# Design review: a minibinder for Corynebacterium phosphocarrier protein HPr

Target sequence: MATQHVHVGSKVGIHARPASVIAERASRFQEEILIELIDSPEPDNEPADASSTLMLMALGAGYGDEVTITSTNAVAVEQIAQLIAQDLSD

Starting binder, 64 residues: PSPEMREQKMRALEKQERRFKKMSIQELEDFIEDIVENMNPIALDEFVALYPVVSRVLEEKRNQ

Structure prediction before any mutation:
Amino acid sequence: MATQHVHVGSKVGIHARPASVIAERASRFQEEILIELIDSPEPDNEPADASSTLMLMALGAGYGDEVTITSTNAVAVEQIAQLIAQDLSD
Amino acid sequence: PSPEMREQKMRALEKQERRFKKMSIQELEDFIEDIVENMNPIALDEFVALYPVVSRVLEEKRNQ
């Protein structure tokens, strides 16, 4: 089980375009990839499946927010972390 | 999708609806444009599920 922490690099947060980019990349891996917002202001926040654009947007992760990425595939964790840290707003 | 994944997606839709209710008409219109512009085969089913929810909230706000 590999885990990494990153800060959201997209200026708009994980909105439709960043979520679509992340989900497309996550879908290329067979292993489940979970993303969790650290210190969510909402009490019912739960891990998002990185291959689901809906669940990614539902995290409510804004620019600069810290998230954790967890998977049994360390390469997937690294690649998804790099995407989350980039500004994918356009 | 598994029953657990379907339930998780339903909860995600409910969270998004609560956020939509706090958004302005312009923010909702921008959100709709954003999901339409970024629709792809991976996201399609989920954006199709999200669109009726955001559209309903927008219509309710326009009628206030």

The site on HPr spans a largely nonpolar helical patch (T53, L54, M55, M57, A58), a second helix (A16, R17, S20, V21, E24) and acidic loops (E32, E42, D44, E46, D49). Binder helix 1 lies across the patch and the loops, helix 2 meets the A16 helix, and helix 3 approaches target S52 to M57.

All structures and outcomes here are a prediction model's view of the interface, not laboratory measurements. Substitutions are always in the binder, and each variant is compared with the parent sequence, the best design up to that point.

## The L54 patch and the A16 helix

If A to T at position 12, E to Q at position 46 and F to Y at position 47 are introduced together, predicted binding is severely impaired. On helix 1, T12 keeps target L54 but loses M55. On helix 3, Q46 touches target T53 and M57 without the glutamate's hydrogen bonds to S52, T53 and L54, while Y47 lacks the phenylalanine's contact with M57. The damage cannot be assigned to any one substitution.

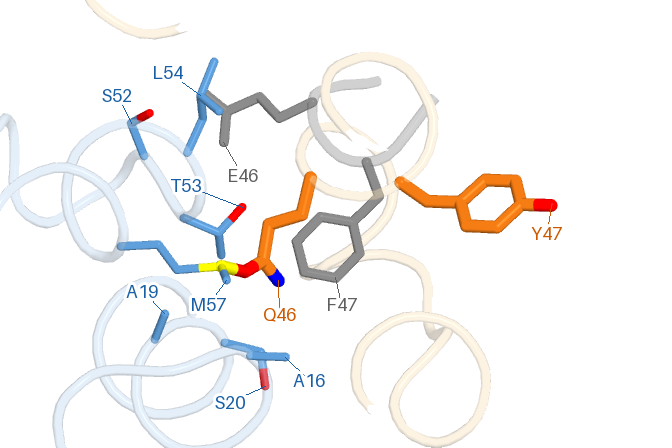
E to Q at position 46 and F to Y at position 47, with old side chains gray, new ones orange and target residues, including S52, T53, L54 and M57, blue. The close-ups each come from a single predicted structure, whose polar contacts are dashed; the discussion ignores those that don't recur across predictions.

Introducing K to Y at position 9 lowers predicted binding. This helix 1 side chain moves from target M55 to L54, and binder M5 leaves target D49. A rigid ring may follow M55 less well than lysine's flexible chain.

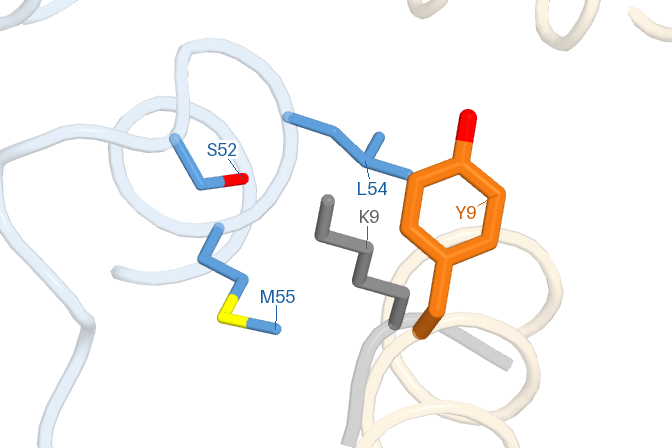
K to Y at position 9, with target S52, L54 and M55.

For the variant with A to F at position 12, D to I at position 34 and N to Y at position 38, modelled affinity falls sharply. F12 additionally reaches target A58, but binder M5, K9 and L13 lose their contacts, as though the ring props helix 1 away. On helix 2, I34 and Y38 lack the former hydrogen bonds to target A16 and S20. Either region could be responsible.

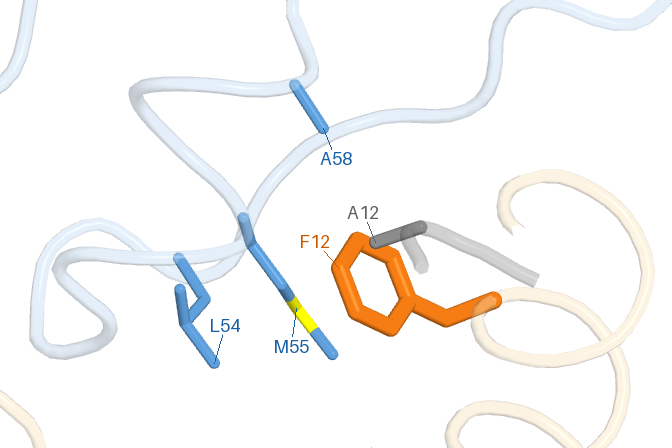
A to F at position 12, with target L54, M55 and A58.

With K to I at position 9, binding drops, per the model. Lysine rests against target M55, whereas isoleucine only grazes L54 and M55. Reach and flexibility appear to count for more here than hydrophobicity.

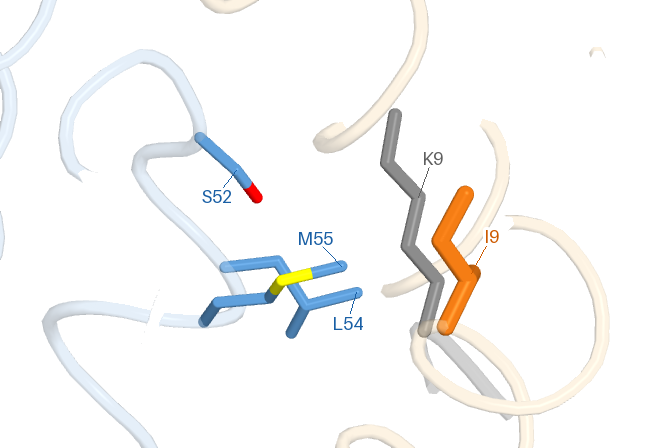
K to I at position 9, with target S52, L54 and M55.

The substitution I to Y at position 42 is predicted to be roughly affinity-neutral. Either loop residue lies against target E24, suggesting room for a larger side chain, and binder K15 gains contact with target D44. The parent sequence keeps isoleucine.

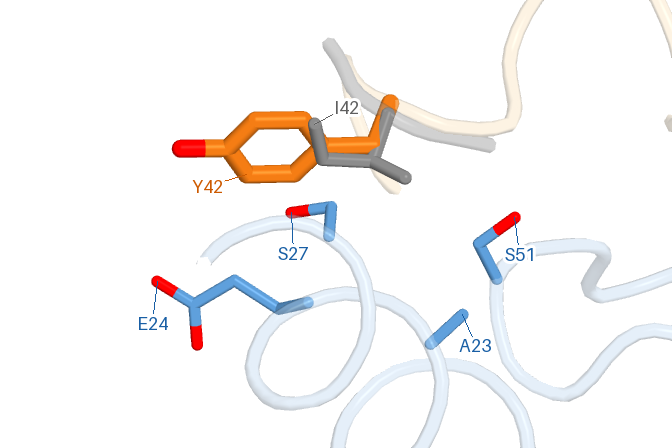
I to Y at position 42, with target A23, E24, S27 and S51.

If E to L at position 46 is introduced, predicted binding is impaired. Leucine contacts target A16, T53, L54 and M57, but cannot reproduce the hydrogen bonds to S52, T53 and the T53 and L54 backbone. A carboxylate suits the exposed backbone amides at the start of a helix, and nonpolar contact probably does not repay its loss.

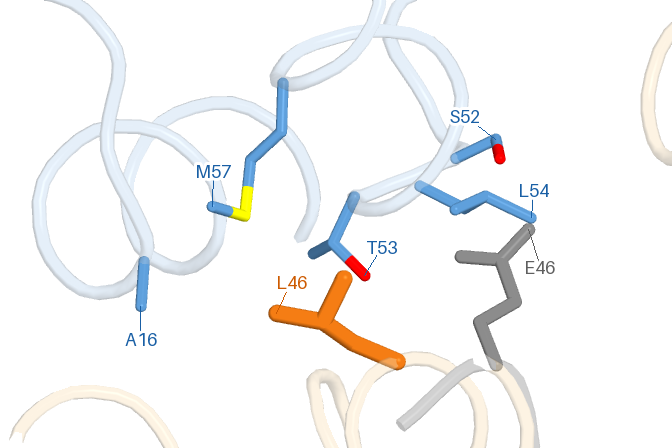
E to L at position 46, with target A16, S52, T53, L54 and M57.

## The acidic loops and the binder's helical faces

Introducing L to Y at position 13, R to K at position 18 and D to P at position 34 greatly lowers predicted binding. In the parent sequence, L13 touches target L54, R18 pairs with target D44, and D34 hydrogen-bonds to the target's A16 backbone. The variant cannot be placed reliably, so its contacts are unknown. Proline may disturb helix 2, but its effect is not isolated.

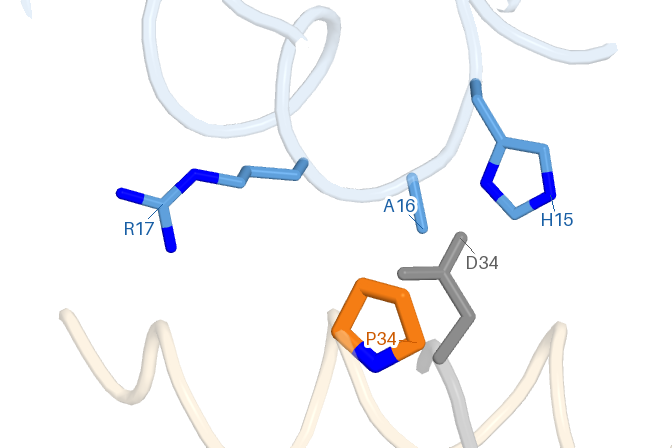
D to P at position 34, with target H15, A16 and R17.

For K to L at position 9, K to P at position 15 and F to Y at position 31 combined, computed affinity falls steeply. No dependable binding arrangement emerges. Before the change, K9 meets target M55, F31 skims target M57, and K15 makes polar links to target E42, N45 and A58. Proline cannot supply those links and may bend helix 1, though the other substitutions could contribute.

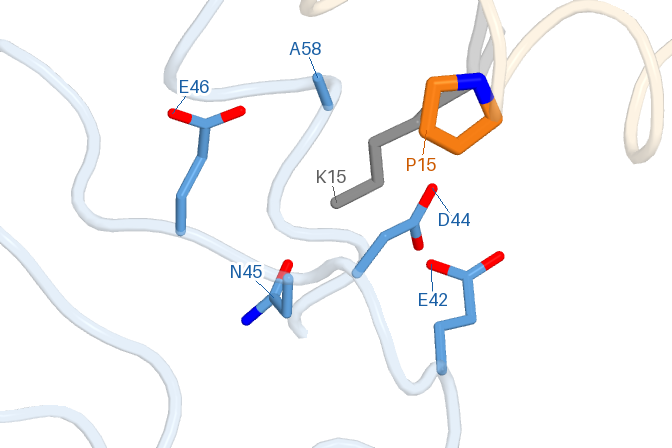
K to P at position 15, laid onto the parent sequence's pose, with target E42, D44, N45, E46 and A58.

With K to N at position 15, Q to N at position 16 and E to G at position 46, binding drops in the model. N15 and G46 retain only glancing contacts in place of their predecessors' polar bonds. N16 adds a hydrogen bond to the target's L54 backbone, binder A43 adds one to target T53, and R18 replaces R19 in pairing with target E42. These gains apparently fall short of the losses.

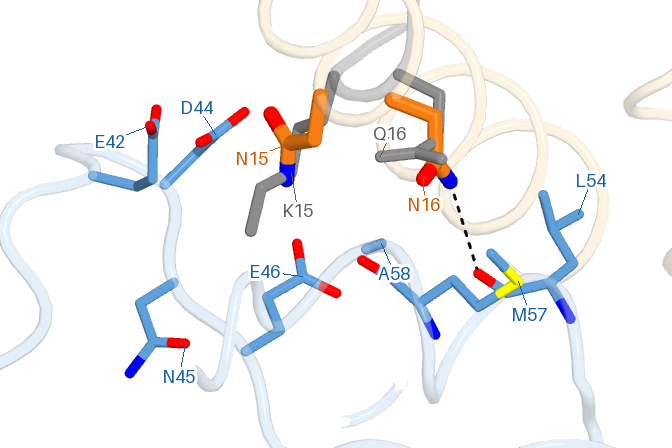
K to N at position 15 and Q to N at position 16, with target residues including E42, D44, L54 and A58.

The substitution D to W at position 34 is predicted to be affinity-reducing. Tryptophan covers target A16, R17 and S20 but gives up the hydrogen bond to the A16 backbone. Binder N38 loses A16 and R17, and binder E46 loses a hydrogen bond to target T53, so the ring may displace useful contacts.

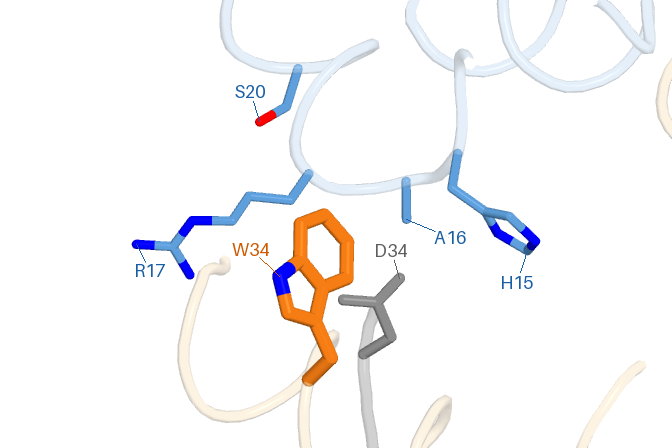
D to W at position 34, with target H15, A16, R17 and S20.

## Around target L54, M55 and the neighbouring loops

If A to I at position 12 is introduced alone, predicted binding is severely impaired. Isoleucine still touches target L54 and M55, yet binder M5 and K9 lose their contacts and binder E46 loses a hydrogen bond to target T53. The likely explanation is that alanine lets helix 1 sit close, while added bulk shifts the wider interface.

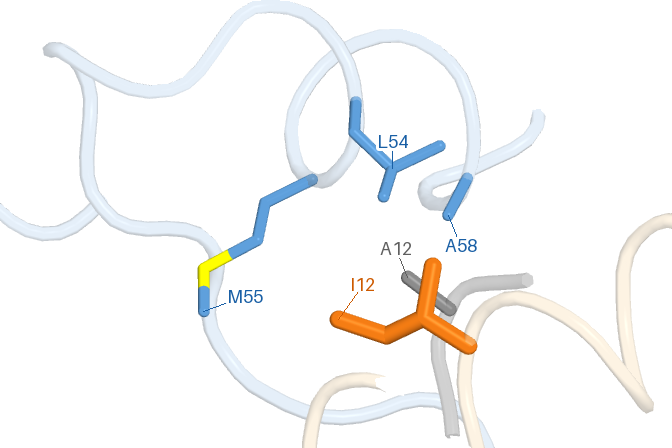
A to I at position 12, with target L54, M55 and A58.

Introducing Q to R at position 8 raises predicted binding. Arginine preserves this helix 1 position's contact with target M55 and adds a salt bridge to target E32, while binder M5 also reaches M55. A long chain with a positive tip seems well matched to nonpolar surface bordered by acid. R8 is carried forward.

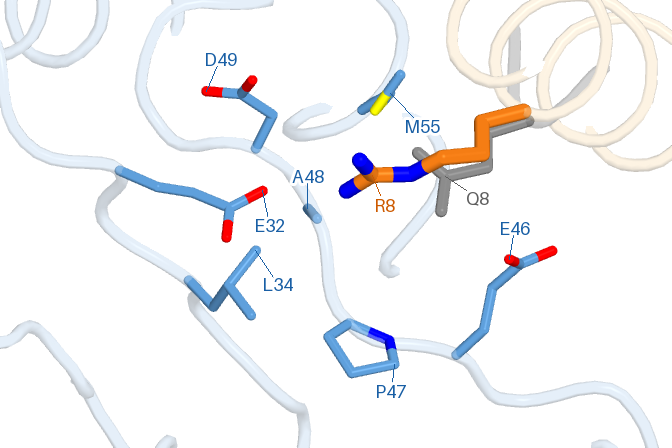
Q to R at position 8, with target residues including E32, D49 and M55.

For A to K at position 12, modelled affinity falls far below that of the new parent sequence. Alanine sits against target L54 and M55, whereas the lysine variant has no reliable placement. Every larger residue tested here accompanies a large loss, which points to a lack of space.

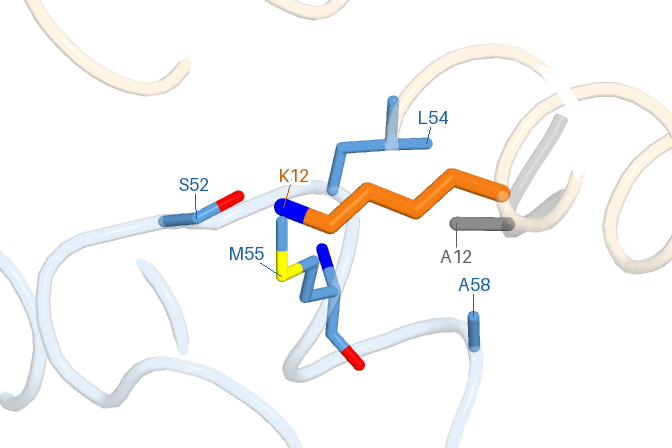
A to K at position 12, laid onto the parent sequence's pose, with target S52, L54, M55 and A58.

With L to A at position 50, binding drops sharply, per the model. This helix 3 leucine only brushes target L54 and M57; alanine settles against L54, and binder R8 loses target M55. These contacts do not explain so large an effect. Leucine may help support the binder's own fold.

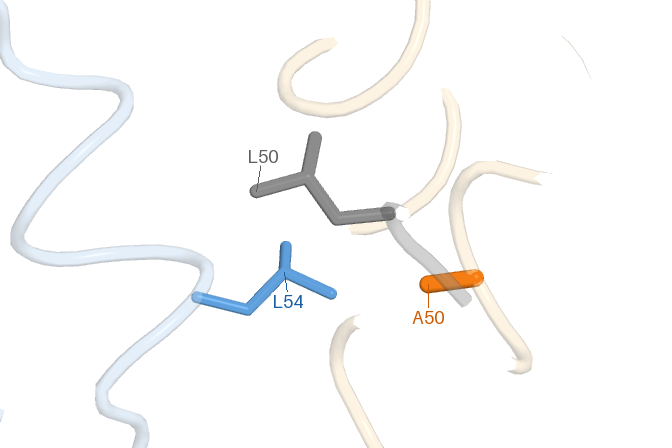
L to A at position 50, with the old binder laid onto the new pose beside target L54.

The substitution R to E at position 11 is predicted to be affinity-reducing. A salt bridge from helix 1 to target E46 gives way to neighbouring negative charges. Binder R19 gains a hydrogen bond to the target's L59 backbone, but the charge reversal probably outweighs it.

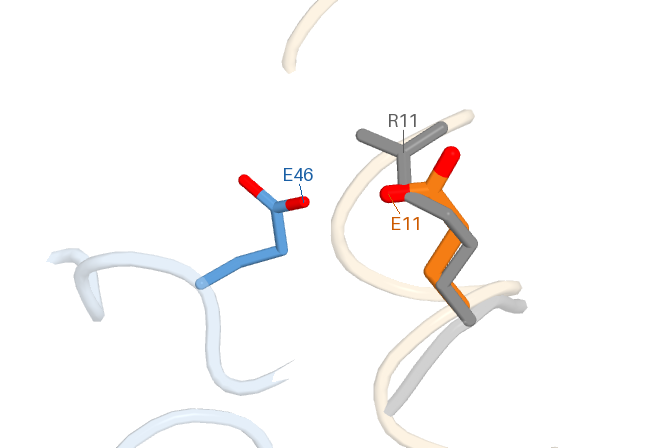
R to E at position 11, with target E46.

## Target M57 and the R17 to E24 face

If Q to M at position 16, I to L at position 35 and N to V at position 38 are introduced together, predicted binding improves. M16 extends helix 1's contact from target A58 to M57. On helix 2, L35 lightly touches target A16 and M57, V38 trades a hydrogen bond to S20 for packing while keeping A16 and R17, and E37 gains a salt bridge to R17. Binder K15 exchanges its bonds to target E42 and A58 for one to the D44 backbone. A better nonpolar fit is plausible, though no substitution can be credited alone. All three are carried forward.

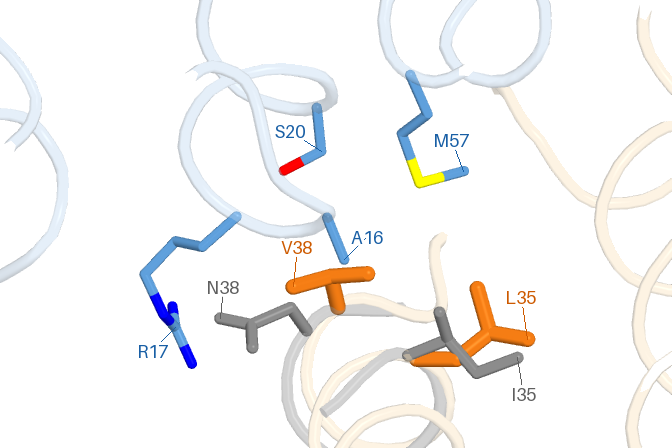
N to V at position 38 and I to L at position 35, with target A16, R17, S20 and M57.

Introducing F to L at position 47 lowers predicted binding. In this parent sequence the phenylalanine has no persistent target contact, and leucine only skims target T53 and M57. The contacts leave the loss unexplained, although the ring may brace helix 3 within the binder.

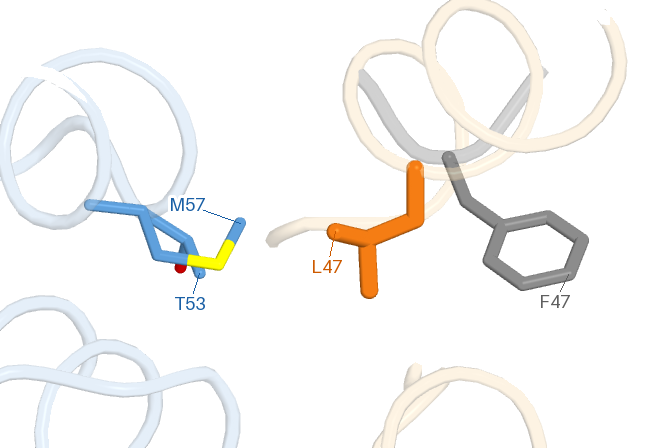
F to L at position 47, with target T53 and M57.

For P to R at position 41, computed affinity rises. Proline, at the end of helix 2, makes no lasting contact, whereas arginine lies along target S20, V21 and E24 and hydrogen-bonds to S20. Binder I42 gains target T53 as binder L13 loses target L54. The new contacts appear to outweigh the nearby positive charge of target R17, and R41 is kept.

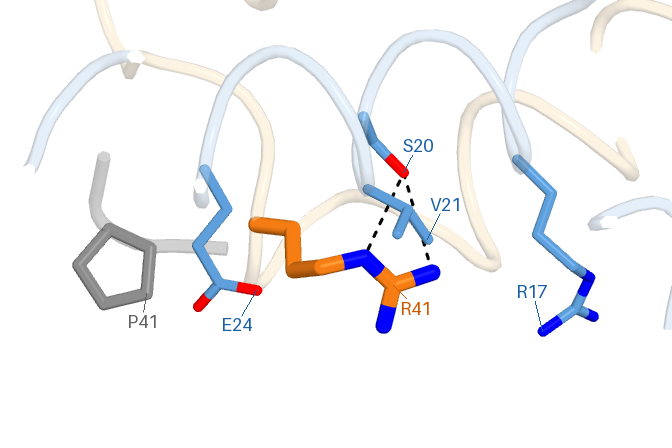
P to R at position 41, with the old binder laid onto the new pose beside target R17, S20, V21 and E24.

## The whole interface

The best design overall is: PSPEMRERKMRALEKMERRFKKMSIQELEDFIEDLVEVMNRIALDEFVALYPVVSRVLEEKRNQ

It carries R8, M16, L35, V38 and R41. Its predicted binding is far better than the starting binder's, and its interface is modelled with confidence.

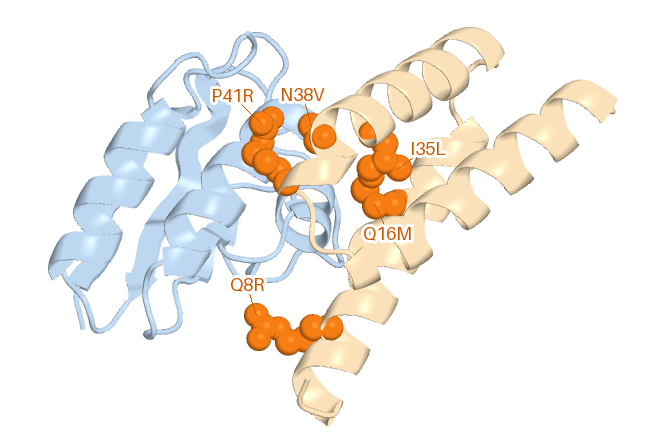
The final complex, with the target pale blue, the binder pale orange and side chains that differ from the start as orange spheres.

The predictions favor a close nonpolar fit over target L54, M55, M57 and A58, with a small alanine at binder position 12 and a long, flexible lysine at 9. Toward the acidic loops they favor positive side chains: R8 for target E32 and R11 for target E46, with K15 and R18 at target D44 and R19 at target E42 supported mainly by their contacts. Binder position 46 does best as a glutamate that hydrogen-bonds to target S52 through L54. Along the A16 helix, arginine suits binder position 41, while nonpolar M16, L35 and V38 are supported only as a set. Position 42 accepts isoleucine or tyrosine.

The predictions disfavor bulk at position 12, tyrosine or isoleucine at 9, an acid at 11, and trading hydrogen bonds for hydrophobic contact at 34 or 46. Prolines within the helices are suspect, though tested only in combinations. They also favor keeping F47 and L50, whose importance exceeds what their sparse target contacts suggest.